Researcher: The site on this archaeal ribonuclease HI family protein is rich in lysine and arginine, with tryptophans among them. How does a helical minibinder of 84 residues accommodate both charged and greasy surfaces?

The target is: MTASVSEPRNPGTGAYGYVVYDSSGKIAEGNDVVGDDVSNNFAEYSALVAALNELLRRGLTKDVTIRSDSKLLVNQMIGKWKRKKGGYLEKYEEASELAKKFERLTFEWIPREENGEADLLSRVAYERYRRSKGLPVRYSH

The starting binder is: NEKEEEENKETVLKEGYELLKDYKKAYKLIKDKELKKEFKKEFKEFKKVVKEVEKGFSDKIAEIFFDKKGESEDLYYKVLRENQ

Predicted structure:
Amino acid sequence: MTASVSEPRNPGTGAYGYVVYDSSGKIAEGNDVVGDDVSNNFAEYSALVAALNELLRRGLTKDVTIRSDSKLLVNQMIGKWKRKKGGYLEKYEEASELAKKFERLTFEWIPREENGEADLLSRVAYERYRRSKGLPVRYSH
Amino acid sequence: NEKEEEENKETVLKEGYELLKDYKKAYKLIKDKELKKEFKKEFKEFKKVVKEVEKGFSDKIAEIFFDKKGESEDLYYKVLRENQ
Repeated sequence: MTASVSEPRNPGTGAYGYVVYDSSGKIAEGNDVVGDDVSNNFAEYSALVAALNELLRRGLTKDVTIRSDSKLLVNQMIGKWKRKKGGYLEKYEEASELAKKFERLTFEWIPREENGEADLLSRVAYERYRRSKGLPVRYSH
Repeated sequence: NEKEEEENKETVLKEGYELLKDYKKAYKLIKDKELKKEFKKEFKEFKKVVKEVEKGFSDKIAEIFFDKKGESEDLYYKVLRENQ
């Protein structure tokens, strides 16, 4: 069971995407906008929370690998890098509590080039939101 | 391993430099003198933490960095919201 998460780099609008695969193929996907003027890390953790909640809803908790193109997320979730402060702490803590409900949860970093589906879903959400507000679509970095 | 630790240091520094760059841009938007002073103070403090990462990287240094970055980001996004 593999879930991939991603967000577009835009400090003005937080959007995310995720996809879920099992041995038969893609079984779930999602995307959303989490707010204006939120950090990319807040959006990335929101993607993780959404993916974990979807897996929990389906009862798919036995052996799950989370693939992320964020080294920060991966290193924080495996306990290598800790945090106690910041605007995305609530989402980090929410993800951590959800993670405890899994029998085996593994985190793997992947380059963005290998995370195309989740990245596309996040871009779709971002673009839809920006167009609905009459705002230009921007990507930075 | 050494490769992984060097990649992690590089990632941390990139995030630090990007926030410092964002701070420089956002500083120009601030009209409230007290907020400007608070923002400049936070910039200097965060820059010191980035310099500590440059000097040497460890998981303990990463923890200090991300705690300070979180506080610095909170102020940065406050400035963006109040000066749109």

Modeller: It starts with F57, A62 and F66 against target W81, and acidic side chains paired with target lysines. Every structure and binding effect here is computed rather than measured. Each trial is compared with the incumbent, the best design so far.

Researcher: What does D67W do, in the binder's third helix?

Modeller: Predicted binding is greatly reduced. D67 packs against target K84 and K85 and hydrogen-bonds to their backbone, whereas the variant has no reliable placement. Tryptophan cannot accept those bonds, which this starting arrangement may depend on.

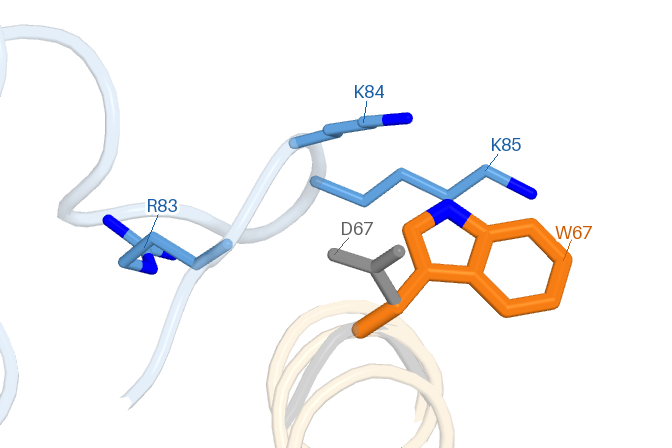
D67W is overlaid on the earlier pose near target R83, K84 and K85, with the old side chain gray, the new one orange and target residues blue. These views use one predicted model apiece and draw its polar contacts as dashes; the discussion ignores those that don't recur across predictions.

Researcher: And Q84E, at the binder's tail?

Modeller: Predicted binding is essentially unchanged. A hydrogen bond to target D37 gives way to salt bridges with target R130 and R138. The exchange seems roughly even, and the starting design stays.

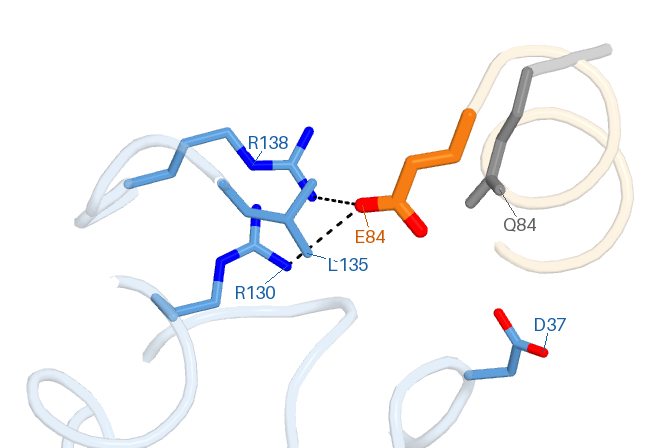
Q84E is shown with target D37, R130, L135 and R138.

Researcher: What about E73D, in the third helix?

Modeller: The predicted effect is neutral. E73 only grazes target S39 and Y88, and D73 only grazes target N41. Elsewhere, target K80 switches its salt bridge from binder E4 to D59. The mutation is not kept.

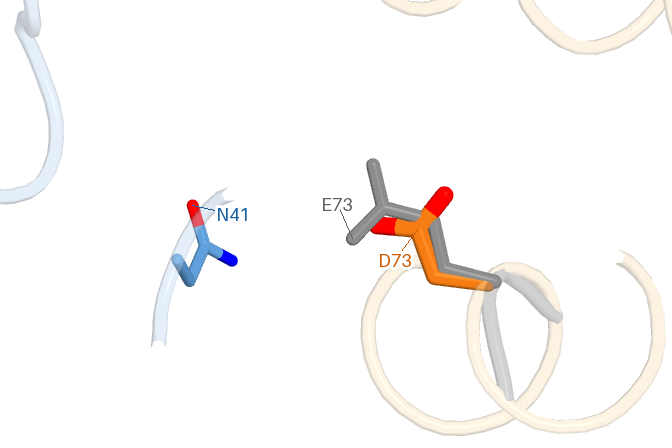
E73D is shown near target N41, with the old binder overlaid on the new pose.

Researcher: And E73Y at the same position?

Modeller: It is predicted to bind far worse, and no dependable pose emerges. The glutamate's faint contacts don't explain that. Since aspartate is tolerated, the ring's bulk or the loss of negative charge may be responsible.

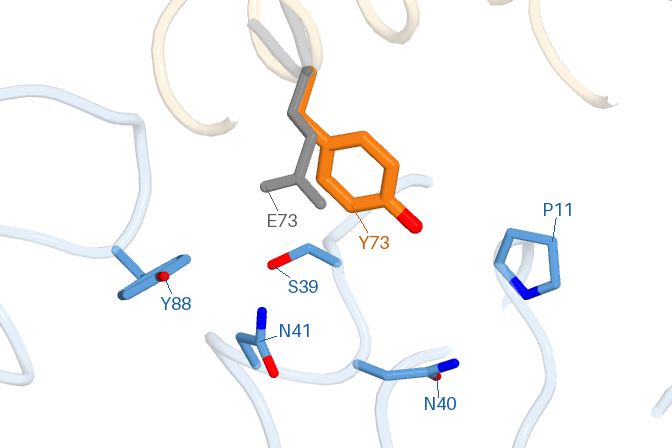
E73Y is overlaid on the earlier pose near target S39, N40, N41 and Y88.

Researcher: What happens with T11V, in the first helix?

Modeller: Predicted binding is improved. Threonine hardly reaches target K71, while valine packs against both K71 and target W109. Replacing a hydroxyl with a methyl plausibly suits the lysine's hydrocarbon stem and the indole ring. The pose shifts too: binder E7 now packs against both residues and N8 against K71, while E4 loses its salt bridge to target K80. This becomes the incumbent.

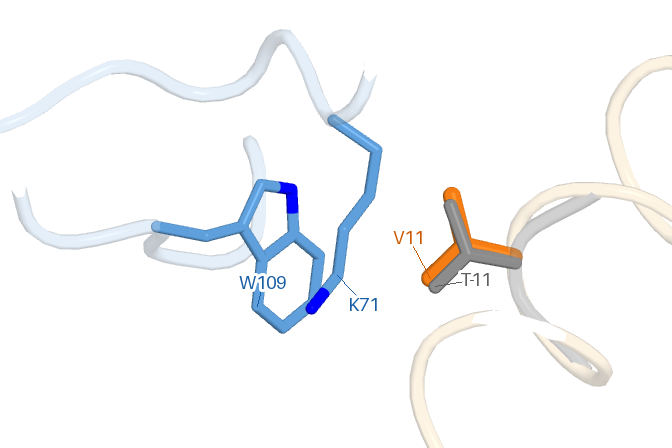
T11V is shown with target K71 and W109, with the old binder overlaid on the new pose.

Researcher: How does E18K fare, further along that helix?

Modeller: The predicted effect is negative. The glutamate's salt bridge with target R9 is replaced by a hydrogen bond from lysine to target S140. A positive charge is probably unwelcome near that arginine, so E18 stays.

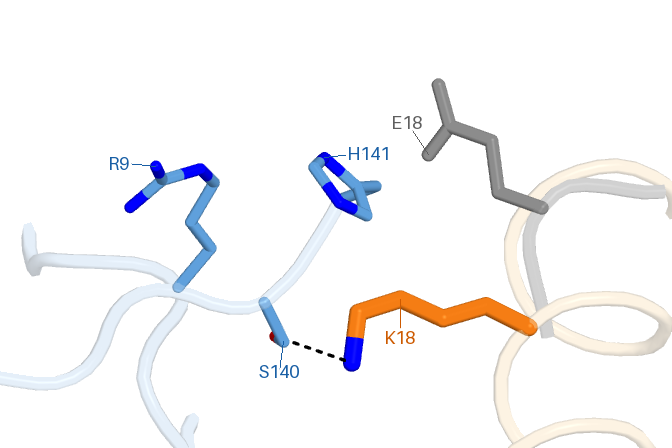
E18K is shown with target R9, S140 and H141.

Researcher: What about K25H, also in the first helix?

Modeller: Predicted binding is about the same. Neither side chain keeps a lasting contact with the target, so the interface has little apparent reason to prefer either. The incumbent stands.

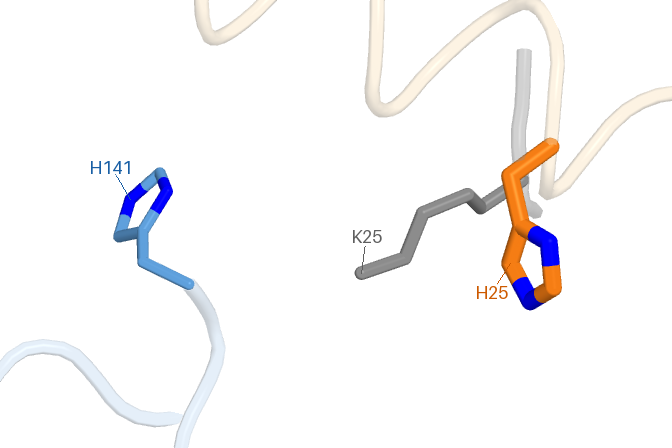
K25H is shown near target H141.

Researcher: And E5R, near the start of the binder?

Modeller: That is predicted to diminish binding. E5 forms a salt bridge with target K80, whereas arginine finds no stable partner. Reversing the charge likely turns attraction into repulsion, and E5 is retained.

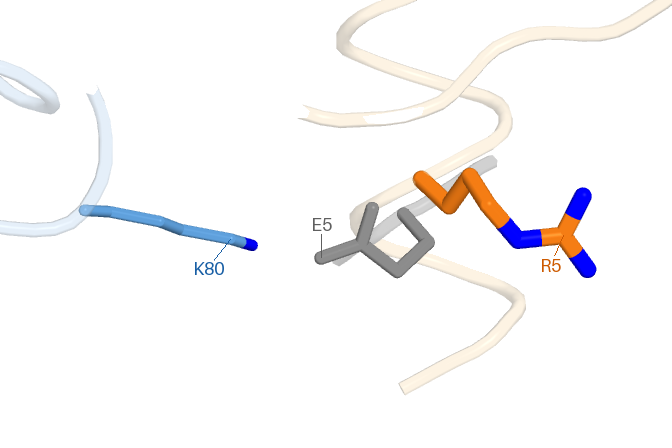
E5R is shown with target K80.

Researcher: What does Q84E do on the design carrying V11?

Modeller: Here it is predicted to boost binding. In this incumbent, Q84 merely brushes target P11, R130 and L135, while glutamate forms a salt bridge with R130. Earlier, the same mutation cost a hydrogen bond to target D37. Now there is no such bond to surrender, which may explain the difference. The incumbent now carries T11V and Q84E.

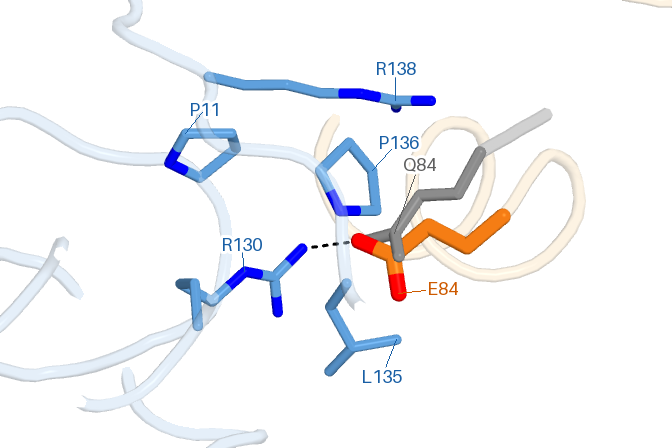
Q84E is shown with target P11, R130, L135 and R138.

Researcher: What about D59E, in the third helix?

Modeller: It is predicted to bind much worse. D59 packs against target K80 and W81, forming a salt bridge with the lysine and a hydrogen bond with the tryptophan. Glutamate keeps only the packing on W81. Binder E4 picks up a bridge to K80 and E84 packs against target L135, but E63 loses its contact with W81. The extra methylene probably carries the carboxylate out of position, so D59 stays.

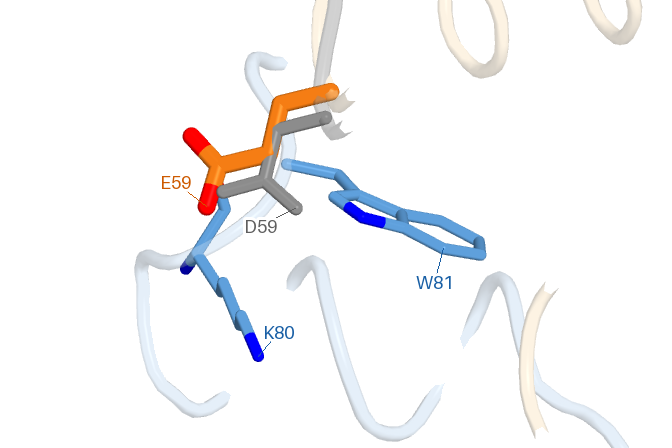
D59E is shown with target K80 and W81.

Researcher: And E18S, in the first helix?

Modeller: Predicted binding is reduced. E18 has no persistent contact in this incumbent, while serine packs against target H141 and hydrogen-bonds to its backbone. Binder L80 also gains packing against target R138. These added contacts don't account for the decline, though losing a negative charge near a basic surface might. The serine is dropped.

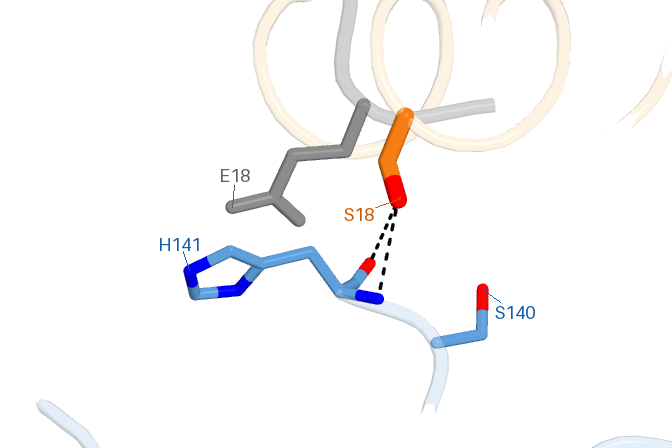
E18S is shown with target S140 and H141.

Researcher: What does D67W do with V11 and E84 in place?

Modeller: The predicted effect is positive. D67 now makes only glancing contact with target K84 and K85, whereas tryptophan packs against K85, and binder D22 gains contact with target H141. An indole is well suited to lying along a lysine's stem. Unlike in the starting design, the aspartate has no backbone hydrogen bonds to lose, which may be why the outcome reverses. W67 joins V11 and E84 in the incumbent.

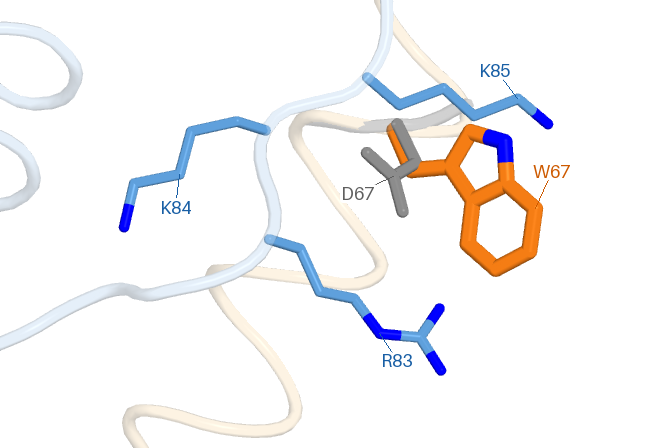
D67W is shown with target R83, K84 and K85.

Researcher: How does D59N fare?

Modeller: Predicted binding is sharply reduced. Asparagine preserves the packing against target K80 and W81 and the hydrogen bond to W81, but loses the salt bridge to K80. Taken with D59E, this suggests the position needs both aspartate's charge and its short reach. The incumbent stands.

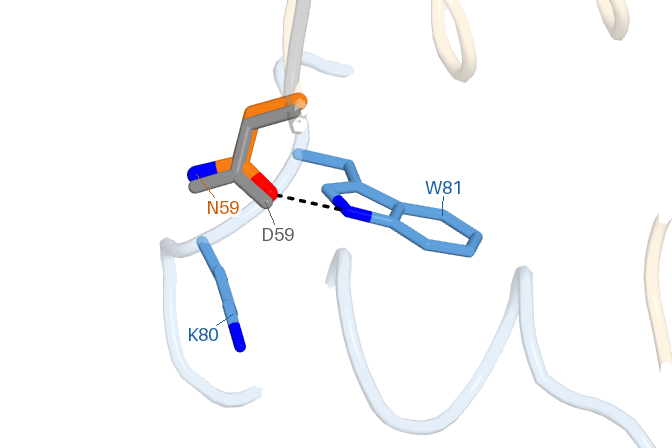
D59N is shown with target K80 and W81.

Researcher: What about E7Q, in the first helix?

Modeller: The predicted effect is strongly negative. E7 packs against target K71 and W109 and forms a salt bridge with K71, while the variant cannot be placed with any certainty. Glutamine has nearly the same shape, so the missing charge is the likely cause. E7 is retained.

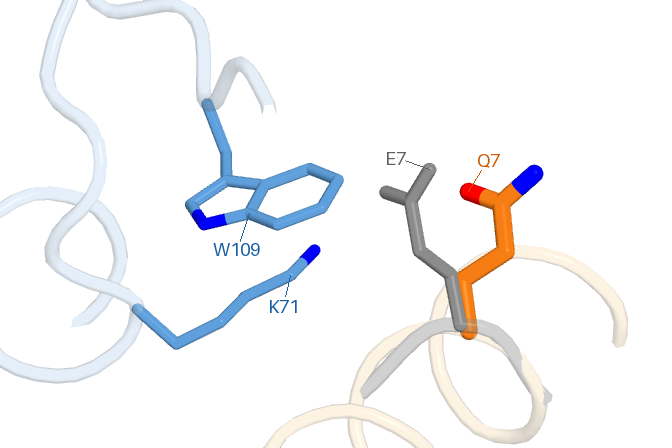
E7Q is overlaid on the earlier pose with target K71 and W109.

Researcher: And E84H, at the tail?

Modeller: It is predicted to bind far worse. The salt bridge to target R130 disappears, and histidine makes no consistent contact. Binder N8 also loses its packing against target W81, as do E18 and D22 against target H141. The acidic tail may help hold the wider interface in register, and E84 stays.

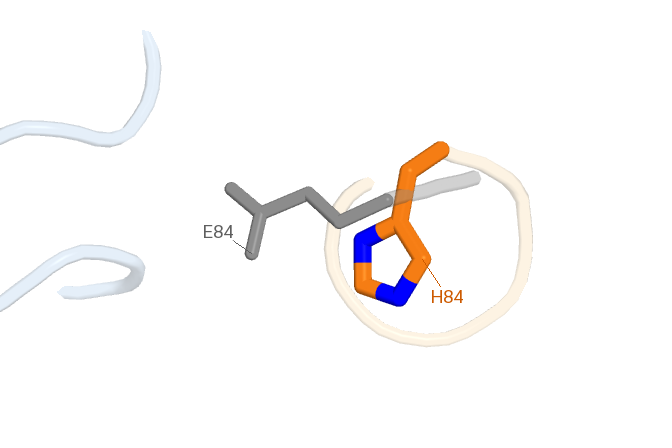
E84H is shown with the old binder overlaid on the new pose and no target residue close enough to draw.

Researcher: What happens with E18D?

Modeller: Predicted binding is effectively unchanged. In this incumbent, E18 forms a salt bridge with target R9 and packs against target H141. Aspartate keeps only the packing, and binder D22 loses its contact with H141. Since lysine and serine both fare worse here, negative charge seems to matter more than that particular bridge. The incumbent keeps E18.

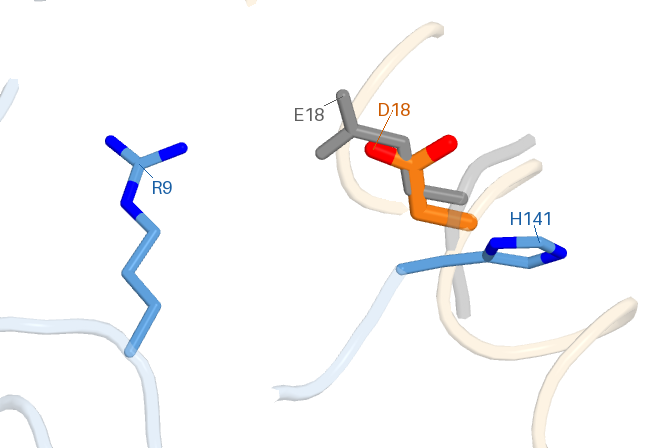
E18D is shown with target R9 and H141.

Researcher: And E63R, in the third helix?

Modeller: It is predicted to diminish binding greatly. E63 packs against target W81 and hydrogen-bonds to the backbone of target K82, while the variant has no trustworthy pose. Arginine would bring positive charge against a loop already rich in it, a plausible source of repulsion. It is not kept.

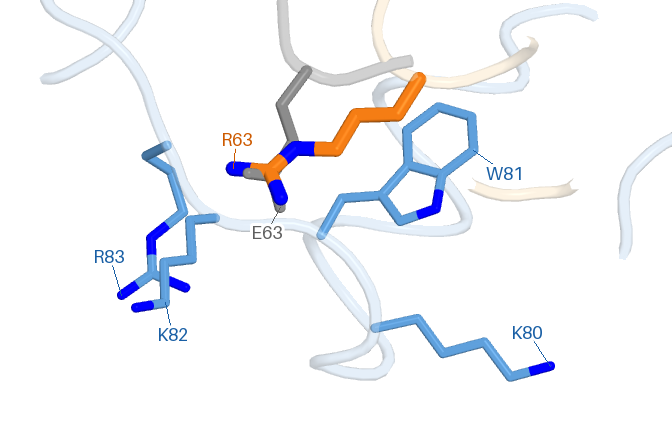
E63R is shown overlaid near target K80, W81, K82 and R83.

Researcher: Which design is best overall?

Modeller: The one carrying T11V, D67W and Q84E. It is predicted to bind far better than the start, and its interface is modelled with confidence.

Its sequence is: NEKEEEENKEVVLKEGYELLKDYKKAYKLIKDKELKKEFKKEFKEFKKVVKEVEKGFSDKIAEIFFWKKGESEDLYYKVLRENE

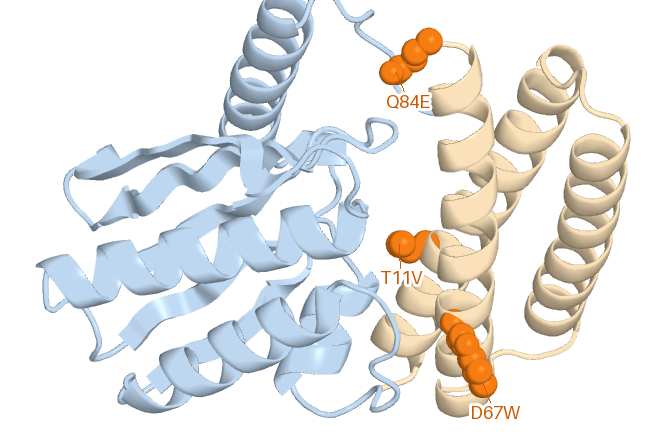
The final complex shows the target in pale blue and the binder in pale orange, with side chains that differ from the start as orange spheres.

Researcher: What does this target want from a binder?

Modeller: The predictions favor well-placed acids around nonpolar packing. Binder D59 needs to be short and charged to engage target K80 and W81. Glutamates suit binder position 7 against target K71, position 5 against K80, position 63 against the backbone of K82, and position 84 against R130. Either acid serves at position 18.

For packing, they favor valine at binder position 11, against target K71 and W109, and tryptophan at 67, against target K85, though the tryptophan helps only in the later background. Binder A62 and F66 also cover target W81, but no trial tests them.

They disfavor positive charge at binder positions 5, 18 and 63, removing the charge at 7, 18, 59 or 84, lengthening D59, and tyrosine at 73. Before replacing a side chain, check what it does in the current pose, because the same mutation can fare differently once the binder shifts.